The target was a TlpA family protein disulfide reductase from Nocardiopsis alba.

Target sequence: GRILVLNVWASWCGPCRAEQPVLDEVFAEYGDLGVDFLGVNIKDNETAALAYTENKGVEYPSLYDQPGEIPQAFRETVPPRAIPSTLVISPEGEIAARVIGPTTYGQLTGLLDPLVVEYGFGDPQERPRVSEQESAEPEDTEEADDADASDAPRTEADG

Starting minibinder sequence: MNIFELLFETFVKNPFYSEKQAKTLARVVSGNKELLELFLKLFKEVAKEEDEEIIKEIEELIKSQ

A model of the two together, with the target as the first chain:
Amino acid sequence: GRILVLNVWASWCGPCRAEQPVLDEVFAEYGDLGVDFLGVNIKDNETAALAYTENKGVEYPSLYDQPGEIPQAFRETVPPRAIPSTLVISPEGEIAARVIGPTTYGQLTGLLDPLVVEYGFGDPQERPRVSEQESAEPEDTEEADDADASDAPRTEADG
Amino acid sequence: MNIFELLFETFVKNPFYSEKQAKTLARVVSGNKELLELFLKLFKEVAKEEDEEIIKEIEELIKSQ
């Protein structure tokens, strides 16, 4: 009945580490929009995987699936070596999207937003933002104004 | 008990999960039929004798749905 973000990962995977903050941010922002997160830890040492999630403060749970049966059962032709992989699964259990390799905030939210709207879970544009100030560089026109004025030969007068 | 409650009791006993994580995991797994069946398959591979009764209860509830 809810949208599921299923993330296949391993503690030894550098790109998995790099994407973790994105997953955590989307998890926090979409919790009230009908989106759940589940990690699937494969090809790993369970103690190392637990240490990883504790050190990173990952709030959503993982299943520990060393044989890799869960990714295989969702059978979109993702090689077992494709770590990380992220599946977006519809409320009916169908794969709506797949990302091979690390995901980005814009990519993941772009995949989720149409589903949130389609299934009536709310307005994703109104979601709370966890790190809007920290993740958003000032987009003010200050730099654009200064950069264009100072770089371009605007001092060459009215060219 | 329903499938969510049985799963929660299972997950909360696992020291790898906080209570909050166990609740989330129970919700996610009970909400996706294919994932529930896959979880049971994996759980049976490592289950102890004390887990057999709860596994049967979950399987019976799946069949009655």
């Amino acid at each position: 009945g809810r949208i599921l973000v299923l993330n296949v990962w391993a503690s030894w995977c550098g790109p998995c580490r790099a994407e973790q903050p994105v997953l955590d941010e989307v998890f926090a922002e979409y919790g009230d929009l009908g989106v759940d997160f589940l990690g699937v830890n494969i090809k790993d040492n369970e103690t190392a995987a637990l240490a990883y999630t504790e050190n990173k403060g990952v709030e959503y749970p993982s299943l520990y699936d060393q044989p890799g049966e869960i990714p295989q059962a969702f059978r979109e032709t993702v090689p077992p070596r494709a770590i990380p992989s992220t599946l977006v699964i519809s409320p009916e259990g169908e794969i709506a999207a797949r990302v091979i390799g690390p995901t980005t905030y814009g990519q993941l939210t772009g995949l989720l937003d149409p589903l949130v709207v389609e299934y009536g879970f709310g307005d994703p544009q109104e979601r709370p933002r966890v790190s809007e100030q920290e993740s958003a560089e000032p987009e003010d026109t200050e730099e654009a104004d200064d950069a264009d004025a100072s770089d371009a030969p605007r001092t060459e007068a009215d060219g | 008990m329903n499938i969510f409650e049985l799963l929660f009791e299972t997950f909360v006993k696992n020291p790898f999960y906080s209570e909050k994580q166990a609740k989330t995991l129970a919700r996610v797994v009970s909400g996706n039929k294919e994932l529930l069946e896959l979880f049971l398959k994996l759980f049976k591979e490592v289950a102890k004798e004390e887990d057999e009764e709860i596994i049967k209860e979950i399987e019976e509830l799946i069949k009655s749905q």

All structures and binding effects described here were computed, and only experiments could confirm them.

## Round 1

The binder was mutated from F to Y at position 16 and R to Y at position 27, and it ranked far worse than the starting design, which remained the baseline. Its loop residue F16 had rested against target E46 and L50, while R27 in helix 2 had formed a salt bridge with target D36. Tyrosine cannot supply that charge, but the variant could not be placed reliably, leaving the cause unresolved.

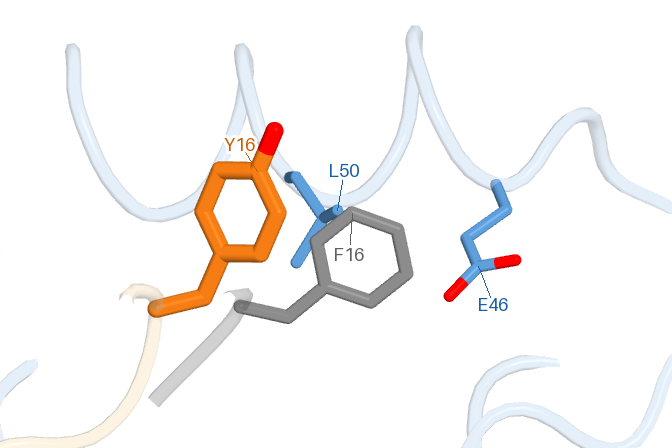
F to Y at position 16, with the old side chain in gray, the new one in orange and target E46 and L50 in blue. These views use one predicted model apiece and draw its polar contacts as dashes; only those that persist from model to model count as bonds in the text.

## Round 2

With F to V at position 16 and R to I at position 27, the modelled interface deteriorated sharply. Binder V16 kept target L50 and exchanged E46 for Y64, whereas I27 only grazed target D36. The lost salt bridge was a plausible cause, although the smaller loop residue may also have contributed.

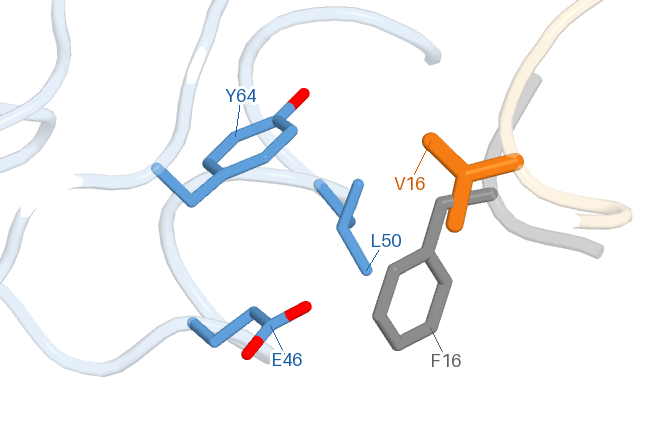
F to V at position 16, beside target E46, L50 and Y64.

## Round 3

Two mutations in helix 3, E to Q at position 34 and L to F at position 35, gave a design that ranked worse. Binder Q34 lay against target F74, and F35 exchanged leucine's contact with target L38 for L4, L6, F74 and I89. However, binder F16 lost target E46 and binder F39 lost target L63, suggesting that the ring was accommodated at the expense of packing elsewhere.

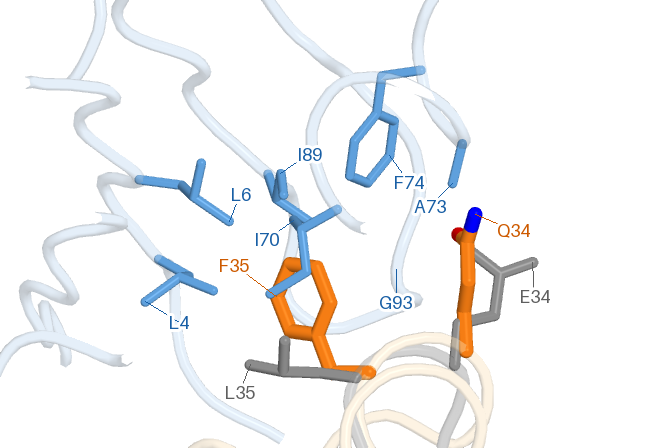
L to F at position 35 and E to Q at position 34, near target L4, L6, F74 and I89.

## Round 4

The design carrying Q to R at position 21 and N to S at position 32 ranked far worse. In the baseline, Q21 in helix 2 met target P61, and the loop residue N32 brushed target I89 and G93. No dependable binding arrangement emerged for the variant, so contacts could not explain the result.

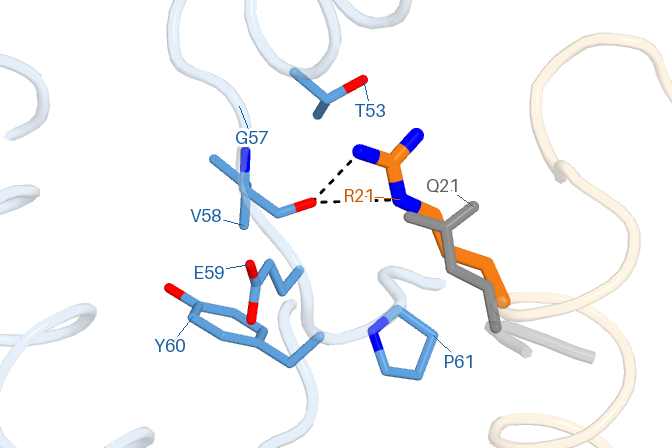
Q to R at position 21, near target E59, Y60 and P61.

## Round 5

Mutating L to F at position 25 and G to L at position 31 made the modelled interface deteriorate severely. Within helix 2, L25 had contacted target P61 and L63, and G31 had shared a backbone hydrogen bond with target G1. Larger side chains may have crowded this close approach, though the variant's placement was too uncertain to tell.

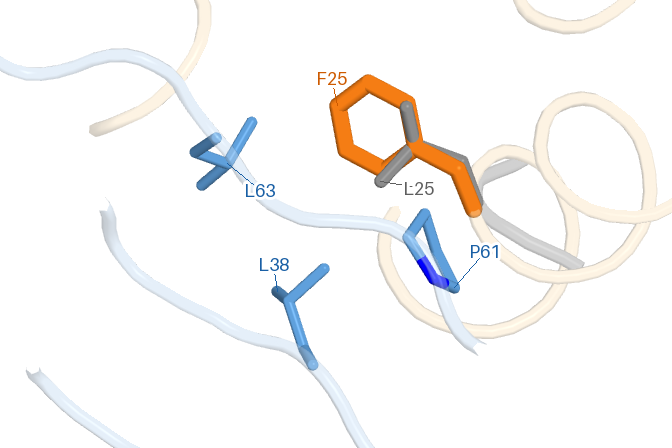
L to F at position 25, facing target L38, P61 and L63.

## Round 6

After L to I at position 35 and K to E at position 41, the design ranked worse. Binder I35 touched target L4 and F74 in place of L38. Binder K41 had formed a salt bridge with target E69, but E41 found no lasting partner, as might be expected of an acid placed opposite another acid.

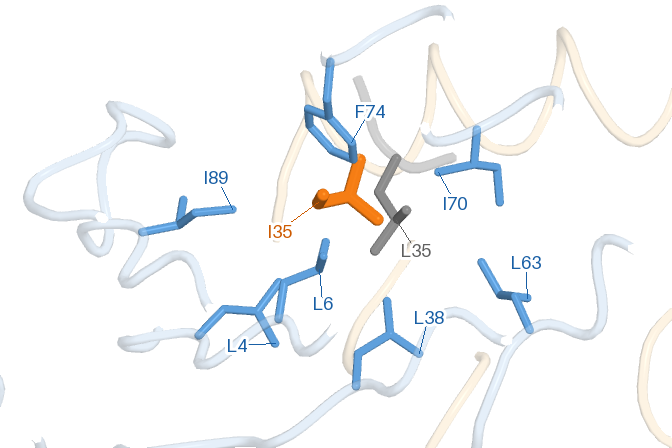
L to I at position 35, near target L4, L38 and F74.

## Round 7

With L to V at position 25 and E to K at position 34, the modelled interface improved, and both mutations entered the baseline. Binder V25 retained target P61 and L63 and added L38. Binder V29 also reached target L63, although L35 loosened against target L38. Where E34 had only skimmed the target, K34 packed against A73 and F74 and hydrogen bonded to the A73 backbone. The smaller valine may have let helix 2 settle more closely, and lysine may have anchored helix 3, but their contributions were not separated.

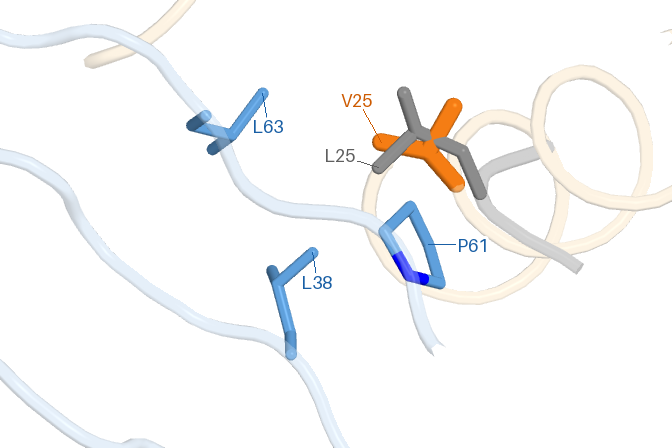
L to V at position 25, facing target L38, P61 and L63.

## Round 8

Combining R to S at position 27 with L to F at position 38 produced a design that ranked far worse than the new baseline. The short, neutral serine gave up the salt bridge to target D36. Binder F38 kept target I70 but traded A73 for D65, while binder V29 and F39 lost target L63 and binder L42 lost target D65. Either the missing charge or the disturbed packing could have been responsible.

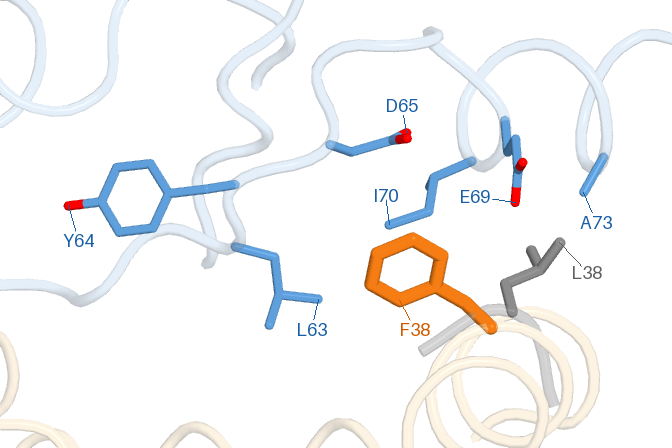
L to F at binder position 38, near target D65, I70 and A73.

## Round 9

The modelled interface deteriorated greatly on mutating V to F at position 25 and R to K at position 27. Binder V25 had fitted against target L38, P61 and L63, and R27 had paired with target D36, but the variant had no trustworthy docked position. Since lysine preserved the charge and round 5 had ended similarly, the bulk of F25 was a reasonable, if unproven, explanation.

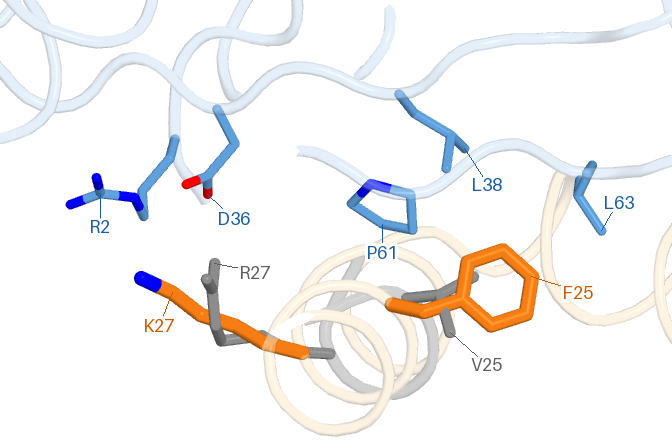
V to F at position 25 and R to K at position 27, with target R2, D36, L38, P61 and L63.

## Round 10

This round introduced Q to Y at position 21 and K to N at position 41, and the design ranked worse. Binder Q21 had touched target P61 and hydrogen bonded to the E59 backbone. The variant sat differently on the target, with Y21 against L38, P61 and L63 and without that bond. Neutral N41 also forfeited the salt bridge to target E69, and the new aromatic packing apparently did not compensate.

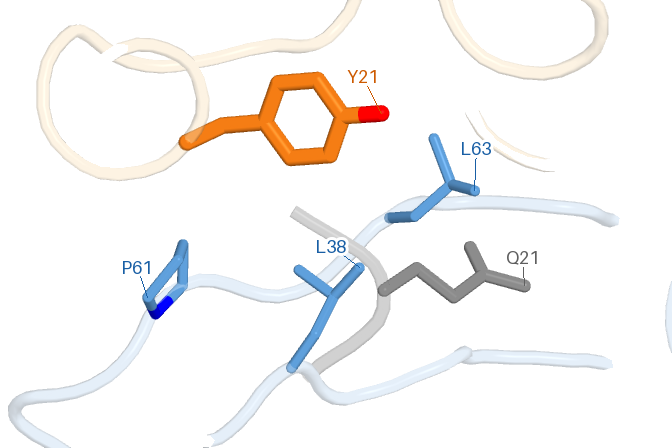
Q to Y at position 21, near target L38, P61 and L63, with the old binder superimposed on the new pose.

## Round 11

The variant with Y to W at position 17 and K to W at position 41 ranked far worse. In the binder's loop, W17 preserved the hydrogen bond to the target S62 backbone but moved from P61 and Y64 onto L63. Binder F11, V25 and V29 all lost that leucine, perhaps displaced by the larger ring. Binder W41 still touched target E69 but could not form a salt bridge.

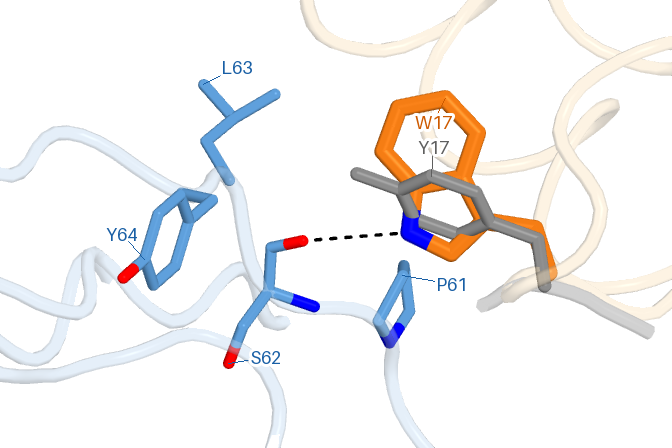
Y to W at position 17, alongside target P61, S62, L63 and Y64.

## Round 12

When L to F at position 35 was paired with K to Q at position 41, the modelled interface deteriorated sharply. Binder F35 replaced leucine's marginal contacts with packing against target L4, L6 and L38, while Q41 scarcely reached target E69. The binder's F16, Y17 and V29 lost target E46, Y64 and L63, respectively. As in round 3, extra packing at position 35 accompanied losses elsewhere, here probably compounded by the missing salt bridge.

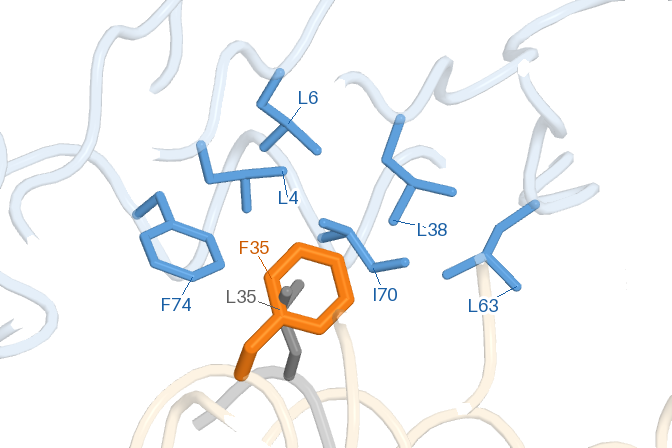
L to F at position 35, near target L4, L6 and L38.

## Round 13

Following V to I at position 28 and E to K at position 45, the design ranked better and became the baseline. Binder I28 offered a slightly larger hydrophobic side chain to the same target residues, L4, D36 and L38. In helix 3, E45 had placed a negative charge near target E69, and K45 turned that likely repulsion into a salt bridge. Either gain may have offset the loss of Q21's hydrogen bond and of binder V29 and L42 contacts with target L63 and I70, respectively.

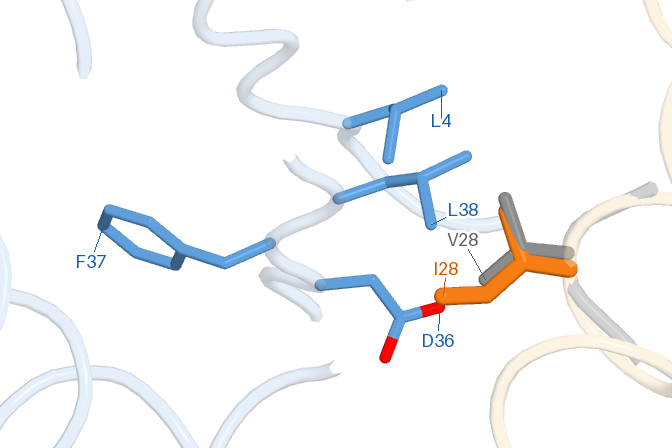
V to I at position 28, against target L4, D36, F37 and L38.

## Round 14

Mutating T to I at position 10 and F to K at position 16 improved the modelled interface, and both were carried forward. Position 10, in helix 1, had no persistent target contact before or after. Binder K16 preserved phenylalanine's packing against target E46, L50 and Y64 and added a salt bridge to E46, so its long aliphatic chain and charged tip plausibly suited this mixed surface. Binder V29 and L42 recovered their lost contacts and K34 again bonded to target A73, though binder F39 left target L63. An indirect contribution from I10 could not be excluded.

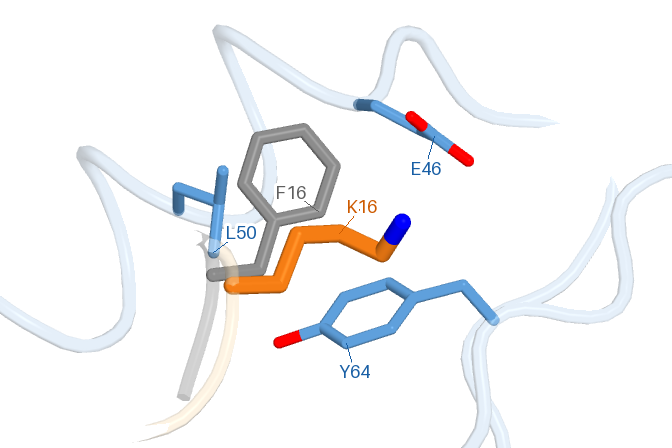
F to K at position 16, beside target E46, L50 and Y64.

## Round 15

With R to Q at position 27 and L to F at position 42, the design ranked far worse. Glutamine lost the salt bridge to target D36, and F42 in helix 3 kept target D65 and E69 but not P67 or I70. Binder L38 and F39 gained contacts, while Y17 and V29 lost packing and K34 lost its hydrogen bond. Both the missing charge and a poorly fitting ring may have mattered.

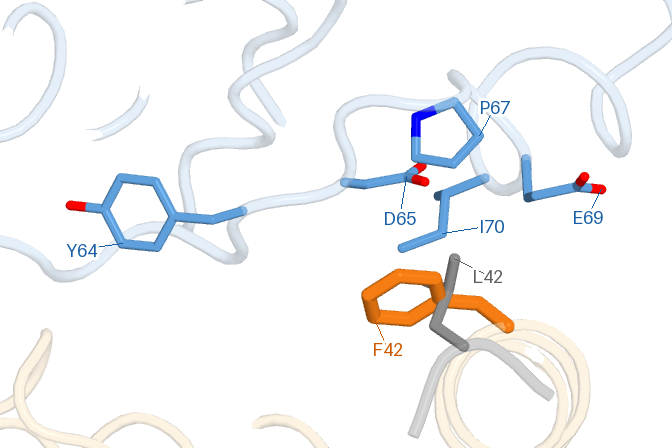
L to F at position 42, near target D65, P67, E69 and I70.

## Round 16

The mutations T to V at position 24 and L to K at position 35 caused the modelled interface to deteriorate greatly. Binder V24 kept target P61 and added target F27. Binder L35 had lightly touched hydrophobic target residues, whereas K35 hydrogen bonded to the backbones of target R2 and S90. The binder shifted, gaining a salt bridge from K20 to target E59 but losing packing at target L63 and Y64. A charge seeking polar partners may have driven this movement.

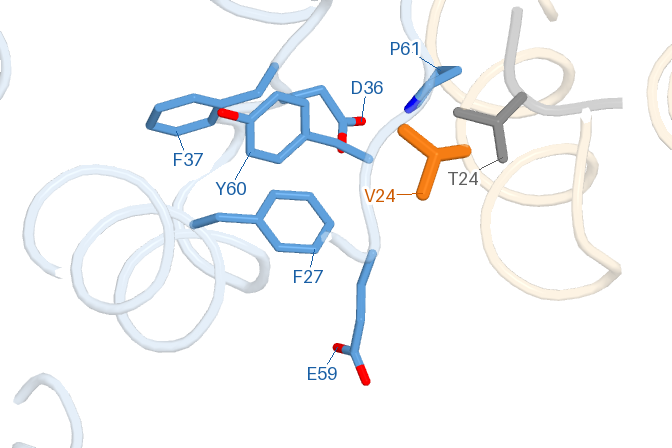
T to V at position 24, near target F27, E59 and P61.

## The resulting design

The best design came from round 14 and ranked far better than the start, with a confidently predicted interface. Its new residues were I10, K16, V25, I28, K34 and K45.

Final sequence: MNIFELLFEIFVKNPKYSEKQAKTVARIVSGNKKLLELFLKLFKKVAKEEDEEIIKEIEELIKSQ

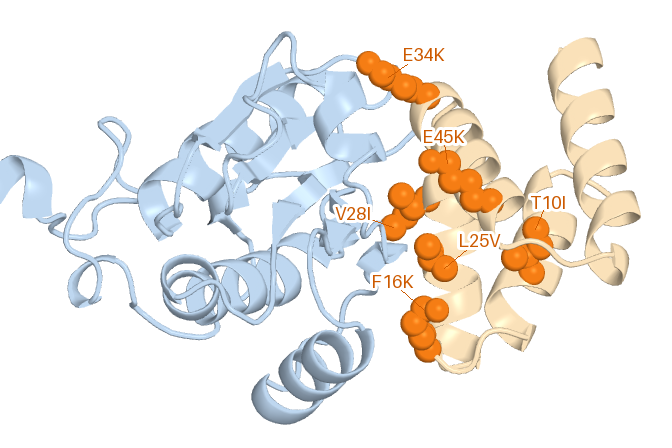
The whole final complex, with the target in pale blue, the binder in pale orange and side chains differing from the start as orange spheres.

The predictions favored compact aliphatic side chains at the center of the interface: binder V25, I28 and V29 over the target strands bearing L4, L38 and L63, and binder L38 and L42 against target I70. Binder F11, Y17, Q21 and T24 completed the coverage of target P61 to Y64, with Y17 bonding to the backbone.

Around this center, they favored long, positively charged side chains: K16 for target E46, R27 for target D36, K41 and K45 for target E69, and K34 for the target A73 backbone. They disfavored designs that replaced binder Q21, R27, L35 or K41, enlarged Y17 or G31, or placed phenylalanine at positions 25, 38 or 42. Because mutations always came in pairs, these preferences remained inferences, but together they pointed to a closely fitting hydrophobic core bordered by complementary charges.